# Designing a minibinder against RimM

The target is ribosome maturation factor RimM from an unclassified gammaproteobacterium.

Target sequence: MEYPDKDHLVIGKITGHYGIKGWVKVFSYSMPINNILNYKDWFFLFNDNFINYVLIDAKEHQKRIIVKFANIDTRDDAKEIIGKDVFINQLDLKKLEDNEYYWRDLEGLSVITAEGFYLGKIQYLFETGANDVMVVKEGNSEYLIPYSLGNIVTDINLDKRRVTVFWDINY

Starting binder: MDVRRVLRRMRILRARIEDEERMEAVALIESEGKKYYLALRYDEDTGAYLAIVFPVGGHRYYPLPVTEEENRKLFERVKRKQ

Predicted structure:
């Protein structure tokens, strides 16, 4: 089925009820999974019309997301959206918050130290069990810098395509 | 977008396994000169498998429902790259 409105983007699906007070389960298509929660205005398609449901609360545990909409207080209130695709308005697209960045957004960014030394560009990230690790290269030099936001990684500026780190190039 | 074509012609550049038992993973892929993020996801509430493609620099997610067998083949390709 083609969507009649080019300005709405599918970002998830309502997969079932959660409890009896109107909460519903959400399968997120976003990367990262919780990016879907950055949007307050969710839309569902009813008879070719996008109807706004306002997100007022959400809980995330591991990969499970449940949400609560304004004025949706019972299972009966929620039944019409069970199984429906979740849409957002393209105009509501938001810049990711620092603690929600994903490696697709970090690749290619320049990395500098707090003192201003350029270390190279992020090639990719990989998981080590504790933190993801940024692989940063400049020529033949390679740095493996833990992606520890608020600790080692102190600033991410997507507009300037730059990441600032506390990293001692001499050790 | 023809998601099945993207997946048939993809070269996996980087990958991370998220759940071995449920065959979930994320990857950066290239297909016919364009880059995409791929997520292999399992919906435990419905038992459905999805291959979700997102063009690098784009704004639209392209979810493709796949069979368990299709997901397993994709997952094994992604796993071999890790």
């Amino acid at each position: 089925m083609e969507y009649p409105d080019k300005d709405h983007l599918v970002i998830g699906k309502i997969t079932g009820h959660y409890g009896i007070k109107g909460w519903v389960k959400v399968f997120s298509y976003s990367m990262p999974i919780n990016n879907i929660l950055n949007y307050k205005d969710w839309f569902f398609l009813f008879n070719d019309n996008f109807i706004n449901y306002v997100l007022i609360d959400a809980k995330e545990h591991q990969k499970r997301i449940i949400v609560k909409f304004a004025n949706i207080d019972t299972r009966d209130d929620a039944k019409e959206i069970i199984g429906k695709d979740v849409f957002i308005n393209q105009l509501d697209l938001k810049k990711l918050e620092d603690n929600e960045y994903y490696w697709r957004d970090l690749e290619g960014l320049s990395v500098i130290t707090a003192e201003g030394f350029y270390l190279g560009k992020i090639q990719y990230l990989f998981e080590t069990g504790a933190n993801d690790v940024m692989v940063v290269k400049e020529g033949n030099s390679e740095y493996l810098i833990p992606y520890s936001l608020g600790n080692i990684v102190t600033d991410i500026n997507l507009d300037k395509r730059r990441v600032t780190v506390f990293w001692d190039i001499n050790y | 977008m023809d998601v099945r074509r993207v997946l048939r012609r993809m070269r996996i550049l980087r990958a991370r396994i998220e759940d071995e038992e449920r065959m979930e993973a994320v990857a950066l892929i290239e297909s016919e000169g364009k880059k995409y993020y791929l997520a292999l996801r399992y919906d435990e509430d419905t038992g459905a498998y999805l291959a979700i493609v997102f063009p690098v620099g784009g704004h639209r997610y392209y979810p493709l429902p796949v069979t368990e067998e299709e997901n397993r083949k994709l997952f094994e390709r992604v796993k071999r790259k890790q």

All structures and effects described here come from computational predictions of the interface, not from measurements.

## The binder's loops and third strand

Step 1. Binder loop residue D45 hydrogen-bonds to target T15 and forms a salt bridge with K25, while P63, on the fifth strand, rests on target Y29. With D45->A and P63->K, is predicted binding tightened or loosened?

Result: Loosened greatly, by the look of it, and no reliable complex emerges. Alanine gives up the polar contacts and lysine replaces a compact ring, so either could be responsible. The starting binder remains the parent, the best design so far, on which the next step builds.

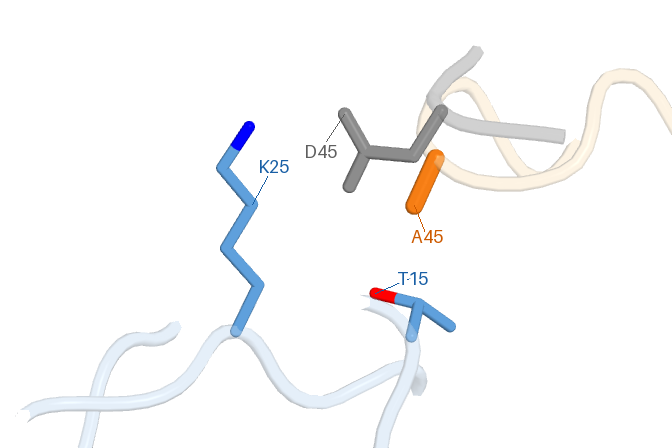
D45->A overlaid on the parent's pose near T15 and K25, with the old side chain gray, the new one orange and target residues blue. The close-ups each come from a single predicted structure, whose polar contacts are dashed; some don't hold up in repeat predictions, and the text doesn't count them.

Step 2. Binder R60, in a loop, lies against target L9. How does R60->W look for predicted binding?

Result: Poor; it deteriorates sharply, and the binder has no dependable placement. Although L9 is hydrophobic, a rigid indole may not fit where a flexible arginine does. R60 stays.

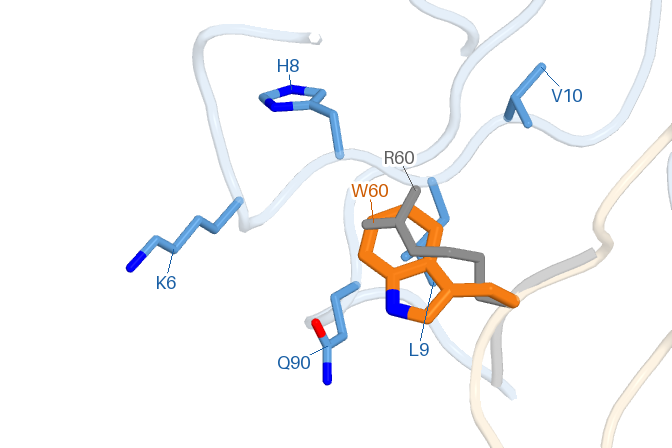
R60->W overlaid on the parent's pose near target H8, L9 and V10.

Step 3. On the binder's third strand, R41 packs against target F27 and I33. Is R41->F tolerated without loss of predicted affinity?

Result: No, much of it is lost, and the docking becomes uncertain. Nonpolar neighbours might seem to invite phenylalanine, but it probably cannot match arginine's reach and polar tip. The mutation is dropped.

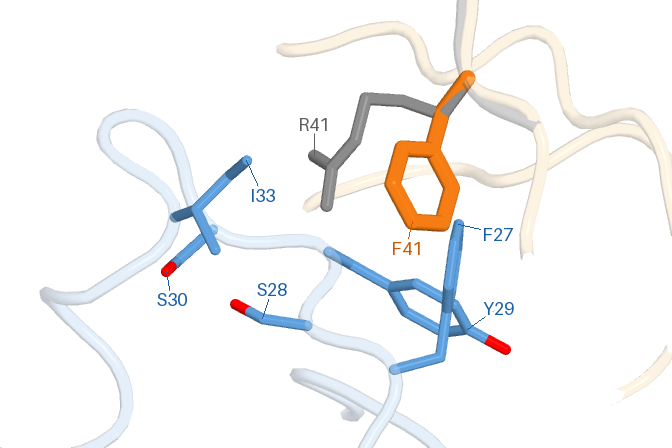
R41->F overlaid on the parent's pose near target F27, Y29 and I33.

## Charged residues along the strands

Step 4. Binder R14, on the first strand, lies across target Y124 and F126, and I52, on the fourth, touches target Y29 and M31. True or false: relative to the parent, R14->L with I52->Y would favor binding in the model.

Result: False; the pair is predicted to disfavor it strongly, leaving no trustworthy pose. Leucine may be too short to span the aromatic rings, or tyrosine too large for isoleucine's place. The two effects cannot be separated, and neither mutation is kept.

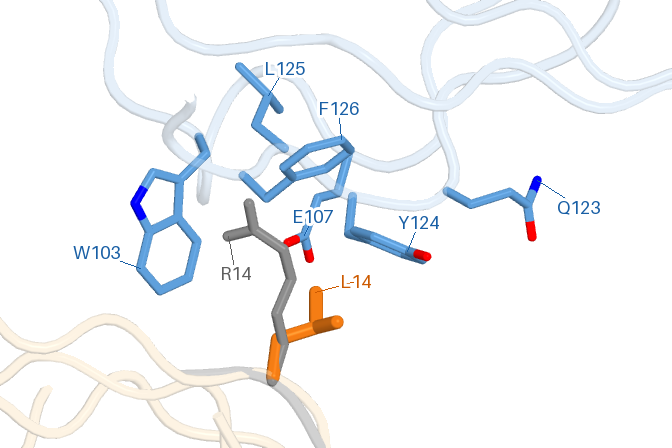
R14->L overlaid on the parent's pose near target Y124 and F126.

Step 5. Binder E24, on the second strand, forms a salt bridge with target K63. Will the target be bound less tightly in the prediction after E24->R?

Result: Yes, less tightly, and the arrangement of the chains is left in doubt. Reversing the charge presumably turns an attraction to K63 into a repulsion. E24 is retained.

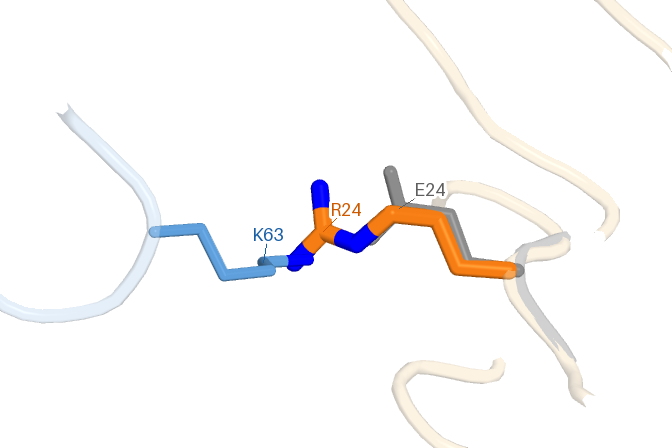
E24->R overlaid on the parent's pose beside target K63.

Step 6. Binder R41 still sits against target F27 and I33. With R41->K, is modelled binding tightened or loosened?

Result: Much loosened, it appears, with no convincing binding mode. Since lysine and phenylalanine both fare badly, neither positive charge nor a flat group seems sufficient. Arginine's long chain and planar guanidinium may be needed together, and the parent keeps it.

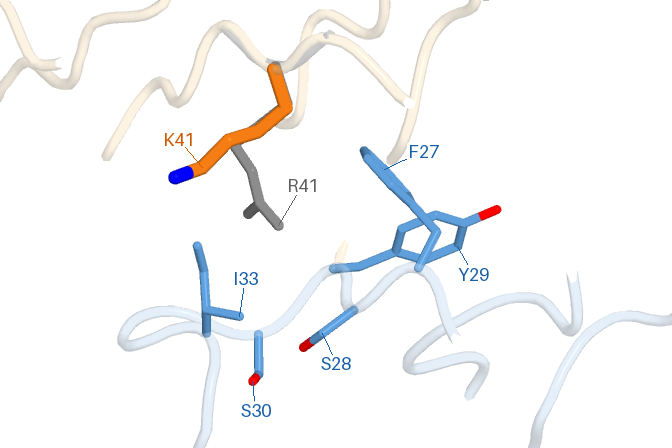
R41->K overlaid on the parent's pose near target F27 and I33.

## The loop at position 59 and the central strands

Step 7. Binder loop residue H59 contacts target L9 and L93. How does H59->F look for predicted binding?

Result: Promising: it improves. F59 keeps both leucine contacts and adds target Q90, and the binder shifts on the target. A nonpolar side chain probably suits the leucines better than histidine, whose nitrogens prefer water or hydrogen-bond partners. This variant becomes the parent.

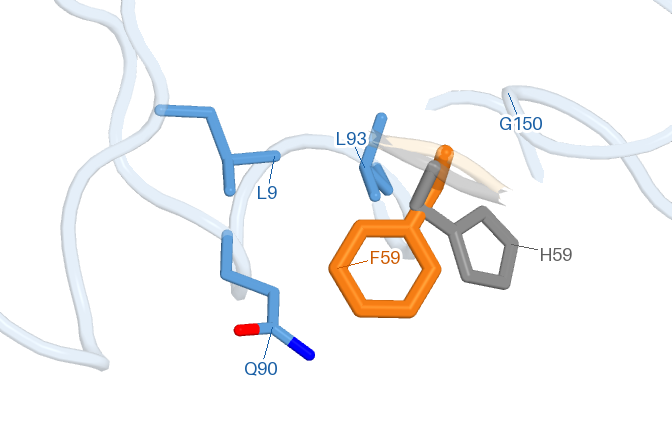
H59->F with the old binder overlaid on the new pose, near target L9, Q90 and L93.

Step 8. In the shifted pose, binder F54 on the fourth strand meets target F166. Is F54->I tolerated without loss of predicted affinity?

Result: No, the predicted loss is large, and the binder finds no clear position. Isoleucine is hydrophobic too, but it is shorter and branches close to the backbone, so it may fail to reach the target. F54 stays.

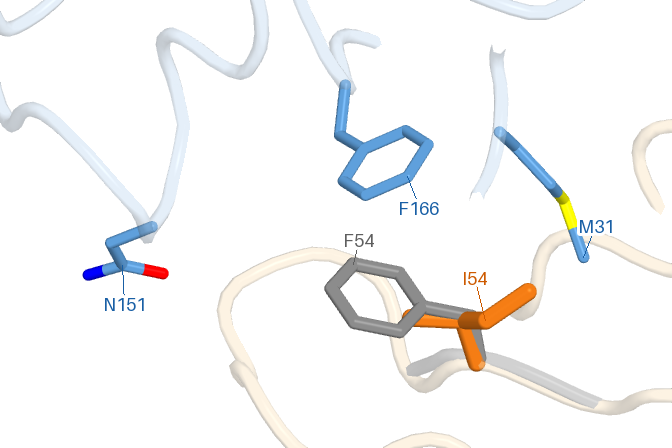
F54->I overlaid on the parent's pose near target M31 and F166.

Step 9. Binder Y37, on the third strand, touches target A114, E115 and F166 and hydrogen-bonds to the backbone of W167. True or false: Y37->R would favor predicted binding relative to the parent.

Result: False; it is expected to disfavor binding. The pose moves, and R37 lies against target M31 instead. Tyrosine's ring and hydroxyl seem to provide a hold that arginine cannot reproduce, so Y37 is kept.

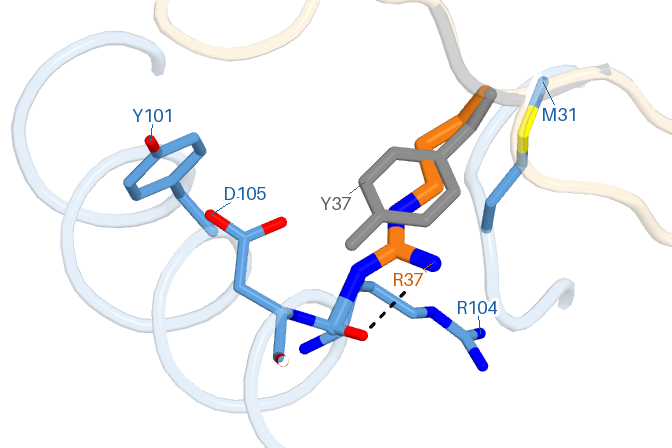
Y37->R with the old binder overlaid on the new pose, near target M31 and R104.

Step 10. Binder L50, on the fourth strand, packs against target F27 and Y29. Is the target expected to be bound less tightly after L50->Y?

Result: No, more tightly, according to the prediction. Y50 keeps the same partners, and binder D45 gains a salt bridge with target R64. The broader ring likely covers the two aromatic residues better than leucine does. L50->Y joins H59->F in the parent.

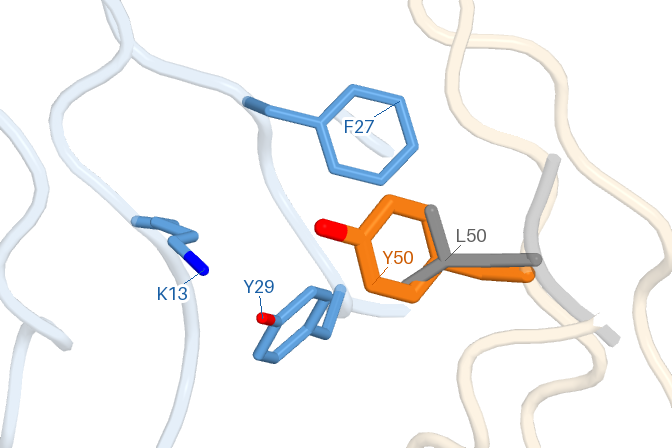
L50->Y beside target K13, F27 and Y29.

Step 11. Binder Y37 now rests on target F166, and I52 on target Y29 and M31. With Y37->R and I52->W, is computed binding tightened or loosened?

Result: Loosened considerably, by the look of it, and no pose is well supported. Y37->R was already unfavorable in an earlier parent, and tryptophan may add crowding. Both large aromatics tried at position 52 came with a second mutation, so the case against them is only suggestive. The parent is unchanged.

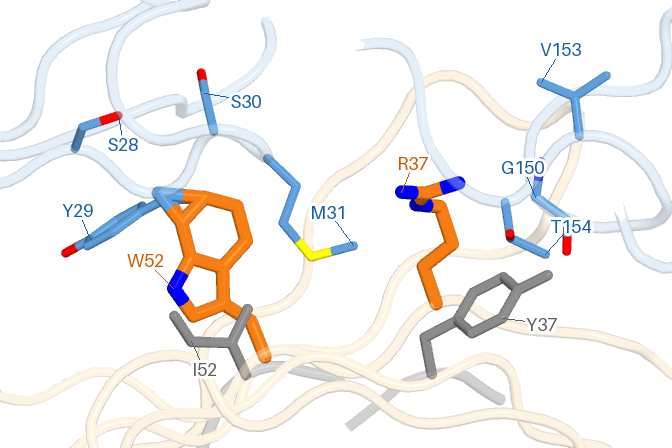
Y37->R and I52->W, with target Y29, S30 and M31.

## The first two strands and the wider binding face

Step 12. Binder A15, on the first strand, has no consistent contact with the target. How does A15->I look for predicted binding?

Result: Unremarkable, with binding about unchanged. I15 finds no lasting partner either, so the extra hydrophobic surface probably adds nothing to the interface. The mutation is not carried forward.

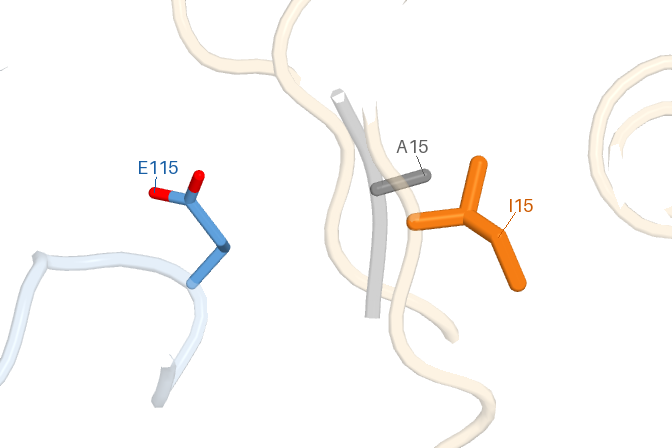
A15->I, with target E115.

Step 13. Binder L28, on the second strand, touches target D168. Binder loop residue Y61 contacts target I11, Y29, S30 and M31 and hydrogen-bonds to the M31 backbone. Are L28->Y and Y61->T together tolerated without loss of predicted affinity?

Result: Yes, with predicted affinity much the same. Y28 adds a hydrogen bond to D168, while T61 trades the tyrosine's contacts for a backbone hydrogen bond to target Y3. Elsewhere, binder V26, Y37 and F59 gain contacts with target M31, E115 and G150, respectively. Binder A39 and I52 lose M31, and R41 loses I33. Gains and losses may cancel, and the parent stands.

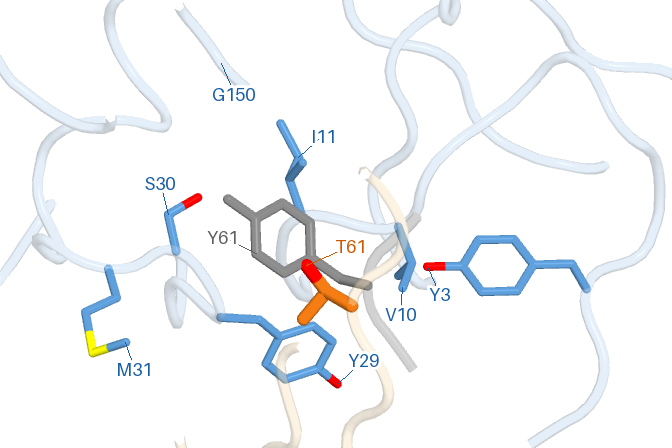
Y61->T among target Y3, I11, Y29, S30 and M31.

Step 14. Binder D45 lies against target K25 and forms salt bridges with K25 and R64. True or false: D45->W would favor binding over the parent in the model.

Result: False; predicted binding is essentially unaffected. W45 packs against K25 and R64, which may make up for the lost salt bridges, as indole rings often lie well along basic side chains. A negative charge therefore seems dispensable here, although the parent keeps D45.

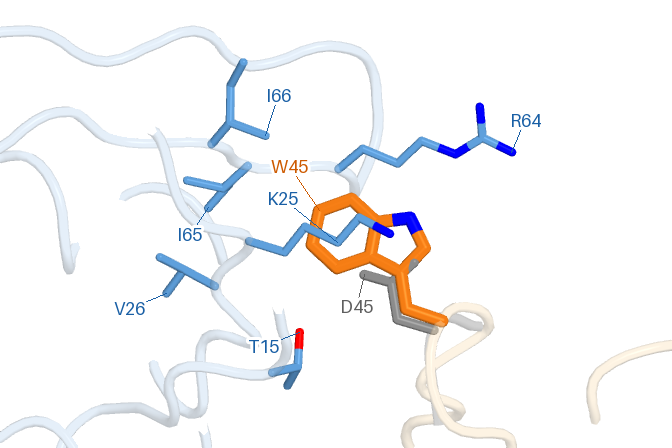
D45->W near target T15, K25 and R64.

Step 15. Binder L28 touches target D168, and binder F54 now sits on target M31. Will the target be bound less tightly, as modelled, after L28->V and F54->R?

Result: No, the prediction is tighter binding. V28 meets target Y124, and R54 forms a salt bridge with target E107. Binder R14 and Y37 also gain contact with Y124, and Y37 with E107. Arginine has the reach and charge that isoleucine lacked at position 54, and the smaller valine may let Y124 approach, but neither mutation can be credited alone. Both enter the parent.

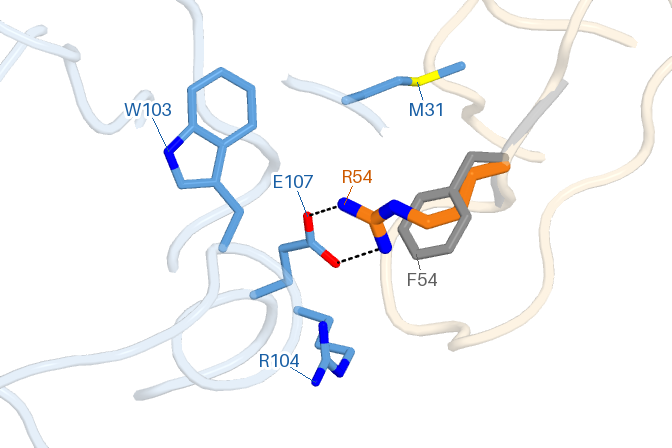
F54->R with the old binder overlaid on the new pose, near target M31, R104 and E107.

## The edges of the interface

Step 16. Binder D43, on the third strand, touches target F27. With D43->F, is predicted binding tightened or loosened?

Result: Loosened markedly, it seems. F43 contacts F27 and also target T15, but the adjoining binder loop pays for it. D45 loses its packing against K25 and its salt bridge with R64, and T46 loses T15. The bulky ring probably displaces that loop, so D43 stays.

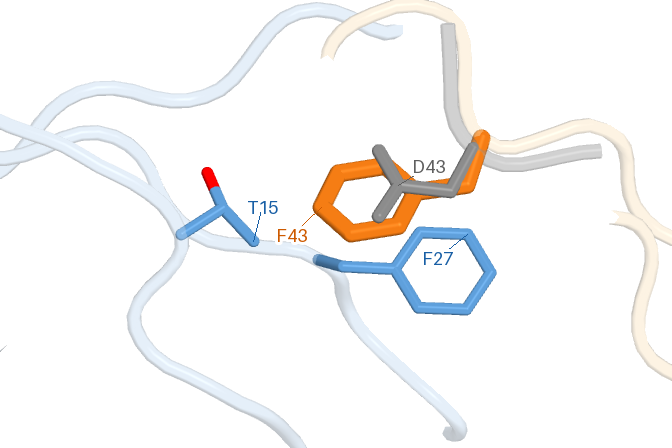
D43->F beside target T15 and F27.

Step 17. Binder F59 lies on target L9 and L93. How does F59->M look for computed binding?

Result: Unremarkable, with little change predicted. M59 touches both leucines and target Q90, while binder D45 loses its hydrogen bond to target T15. This site appears to need hydrophobic bulk rather than an aromatic ring in particular. The parent retains F59.

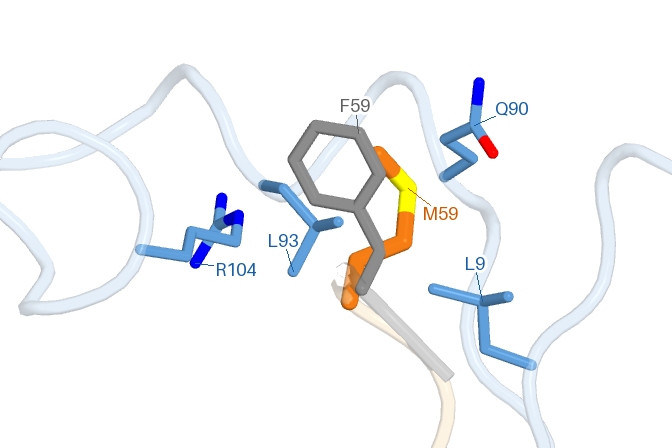
F59->M near target L9, Q90 and L93.

Step 18. On the binder's first strand, L13 packs against target Y124 and D19 only grazes target K63. Are L13->P and D19->E together tolerated without loss of predicted affinity?

Result: No, predicted affinity falls steeply, and the complex is no longer well defined. Proline lacks a backbone NH and tends to disrupt strands, making it a likelier cause than the conservative change to glutamate, though neither is tested alone. Both are discarded.

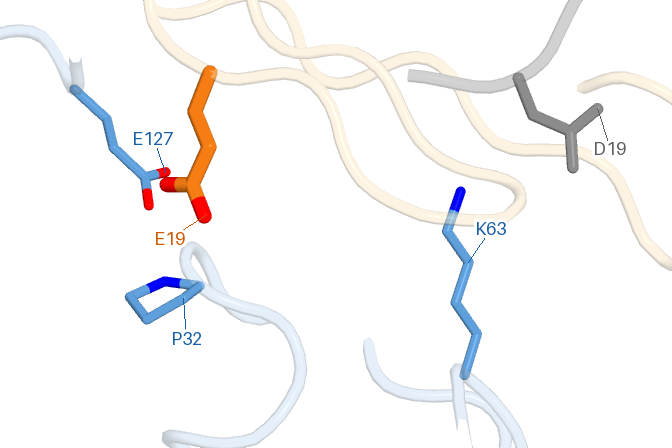
D19->E overlaid on the parent's pose near target P32, K63 and E127.

## The resulting design

The best design comes from step 15 and carries L28->V, L50->Y, F54->R and H59->F. It is predicted to bind far better than the starting binder, with a confidently modelled interface.

Final binder: MDVRRVLRRMRILRARIEDEERMEAVAVIESEGKKYYLALRYDEDTGAYYAIVRPVGGFRYYPLPVTEEENRKLFERVKRKQ

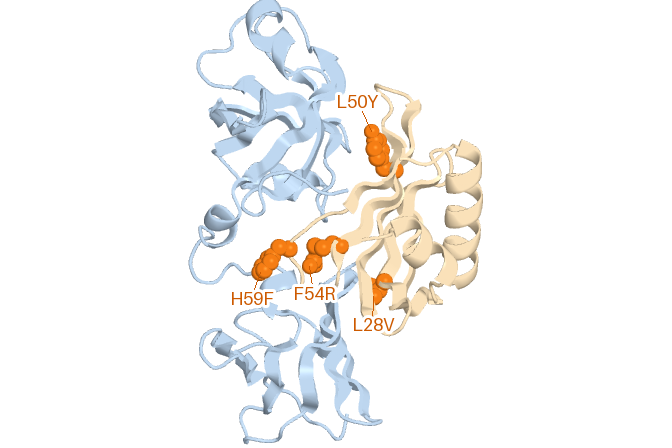
The whole final complex, with the target pale blue, the binder pale orange and side chains that differ from the start as orange spheres.

## What does RimM want from a binder?

The predictions favor covering the target's F27, Y29, M31 and I33 with well-fitted side chains: tyrosine at binder position 50, isoleucine at 52 and arginine specifically at 41. Binder Y61 and P63 also rest on Y29, although Y61 can be exchanged when L28->Y accompanies it. Target L9 and L93 suit a hydrophobic residue at binder position 59, either phenylalanine or methionine, with R60 alongside.

Around target E107 and Y124, the favored combination is binder V28 with R54, supported by the ring and hydroxyl of Y37. Binder L13 and R14 add packing on Y124, and R14 pairs with target E142. The basic target residues K63, K25 and R64 are met by binder E24, E44 and D45, though tryptophan serves about equally at 45.

The predictions argue against reversing the charge at binder position 24, replacing R41, or introducing arginine at 37, phenylalanine at 43, isoleucine at 54 or tryptophan at 60. Large aromatics at 52 and proline at 13 are also suspect, on the weaker evidence of paired mutations.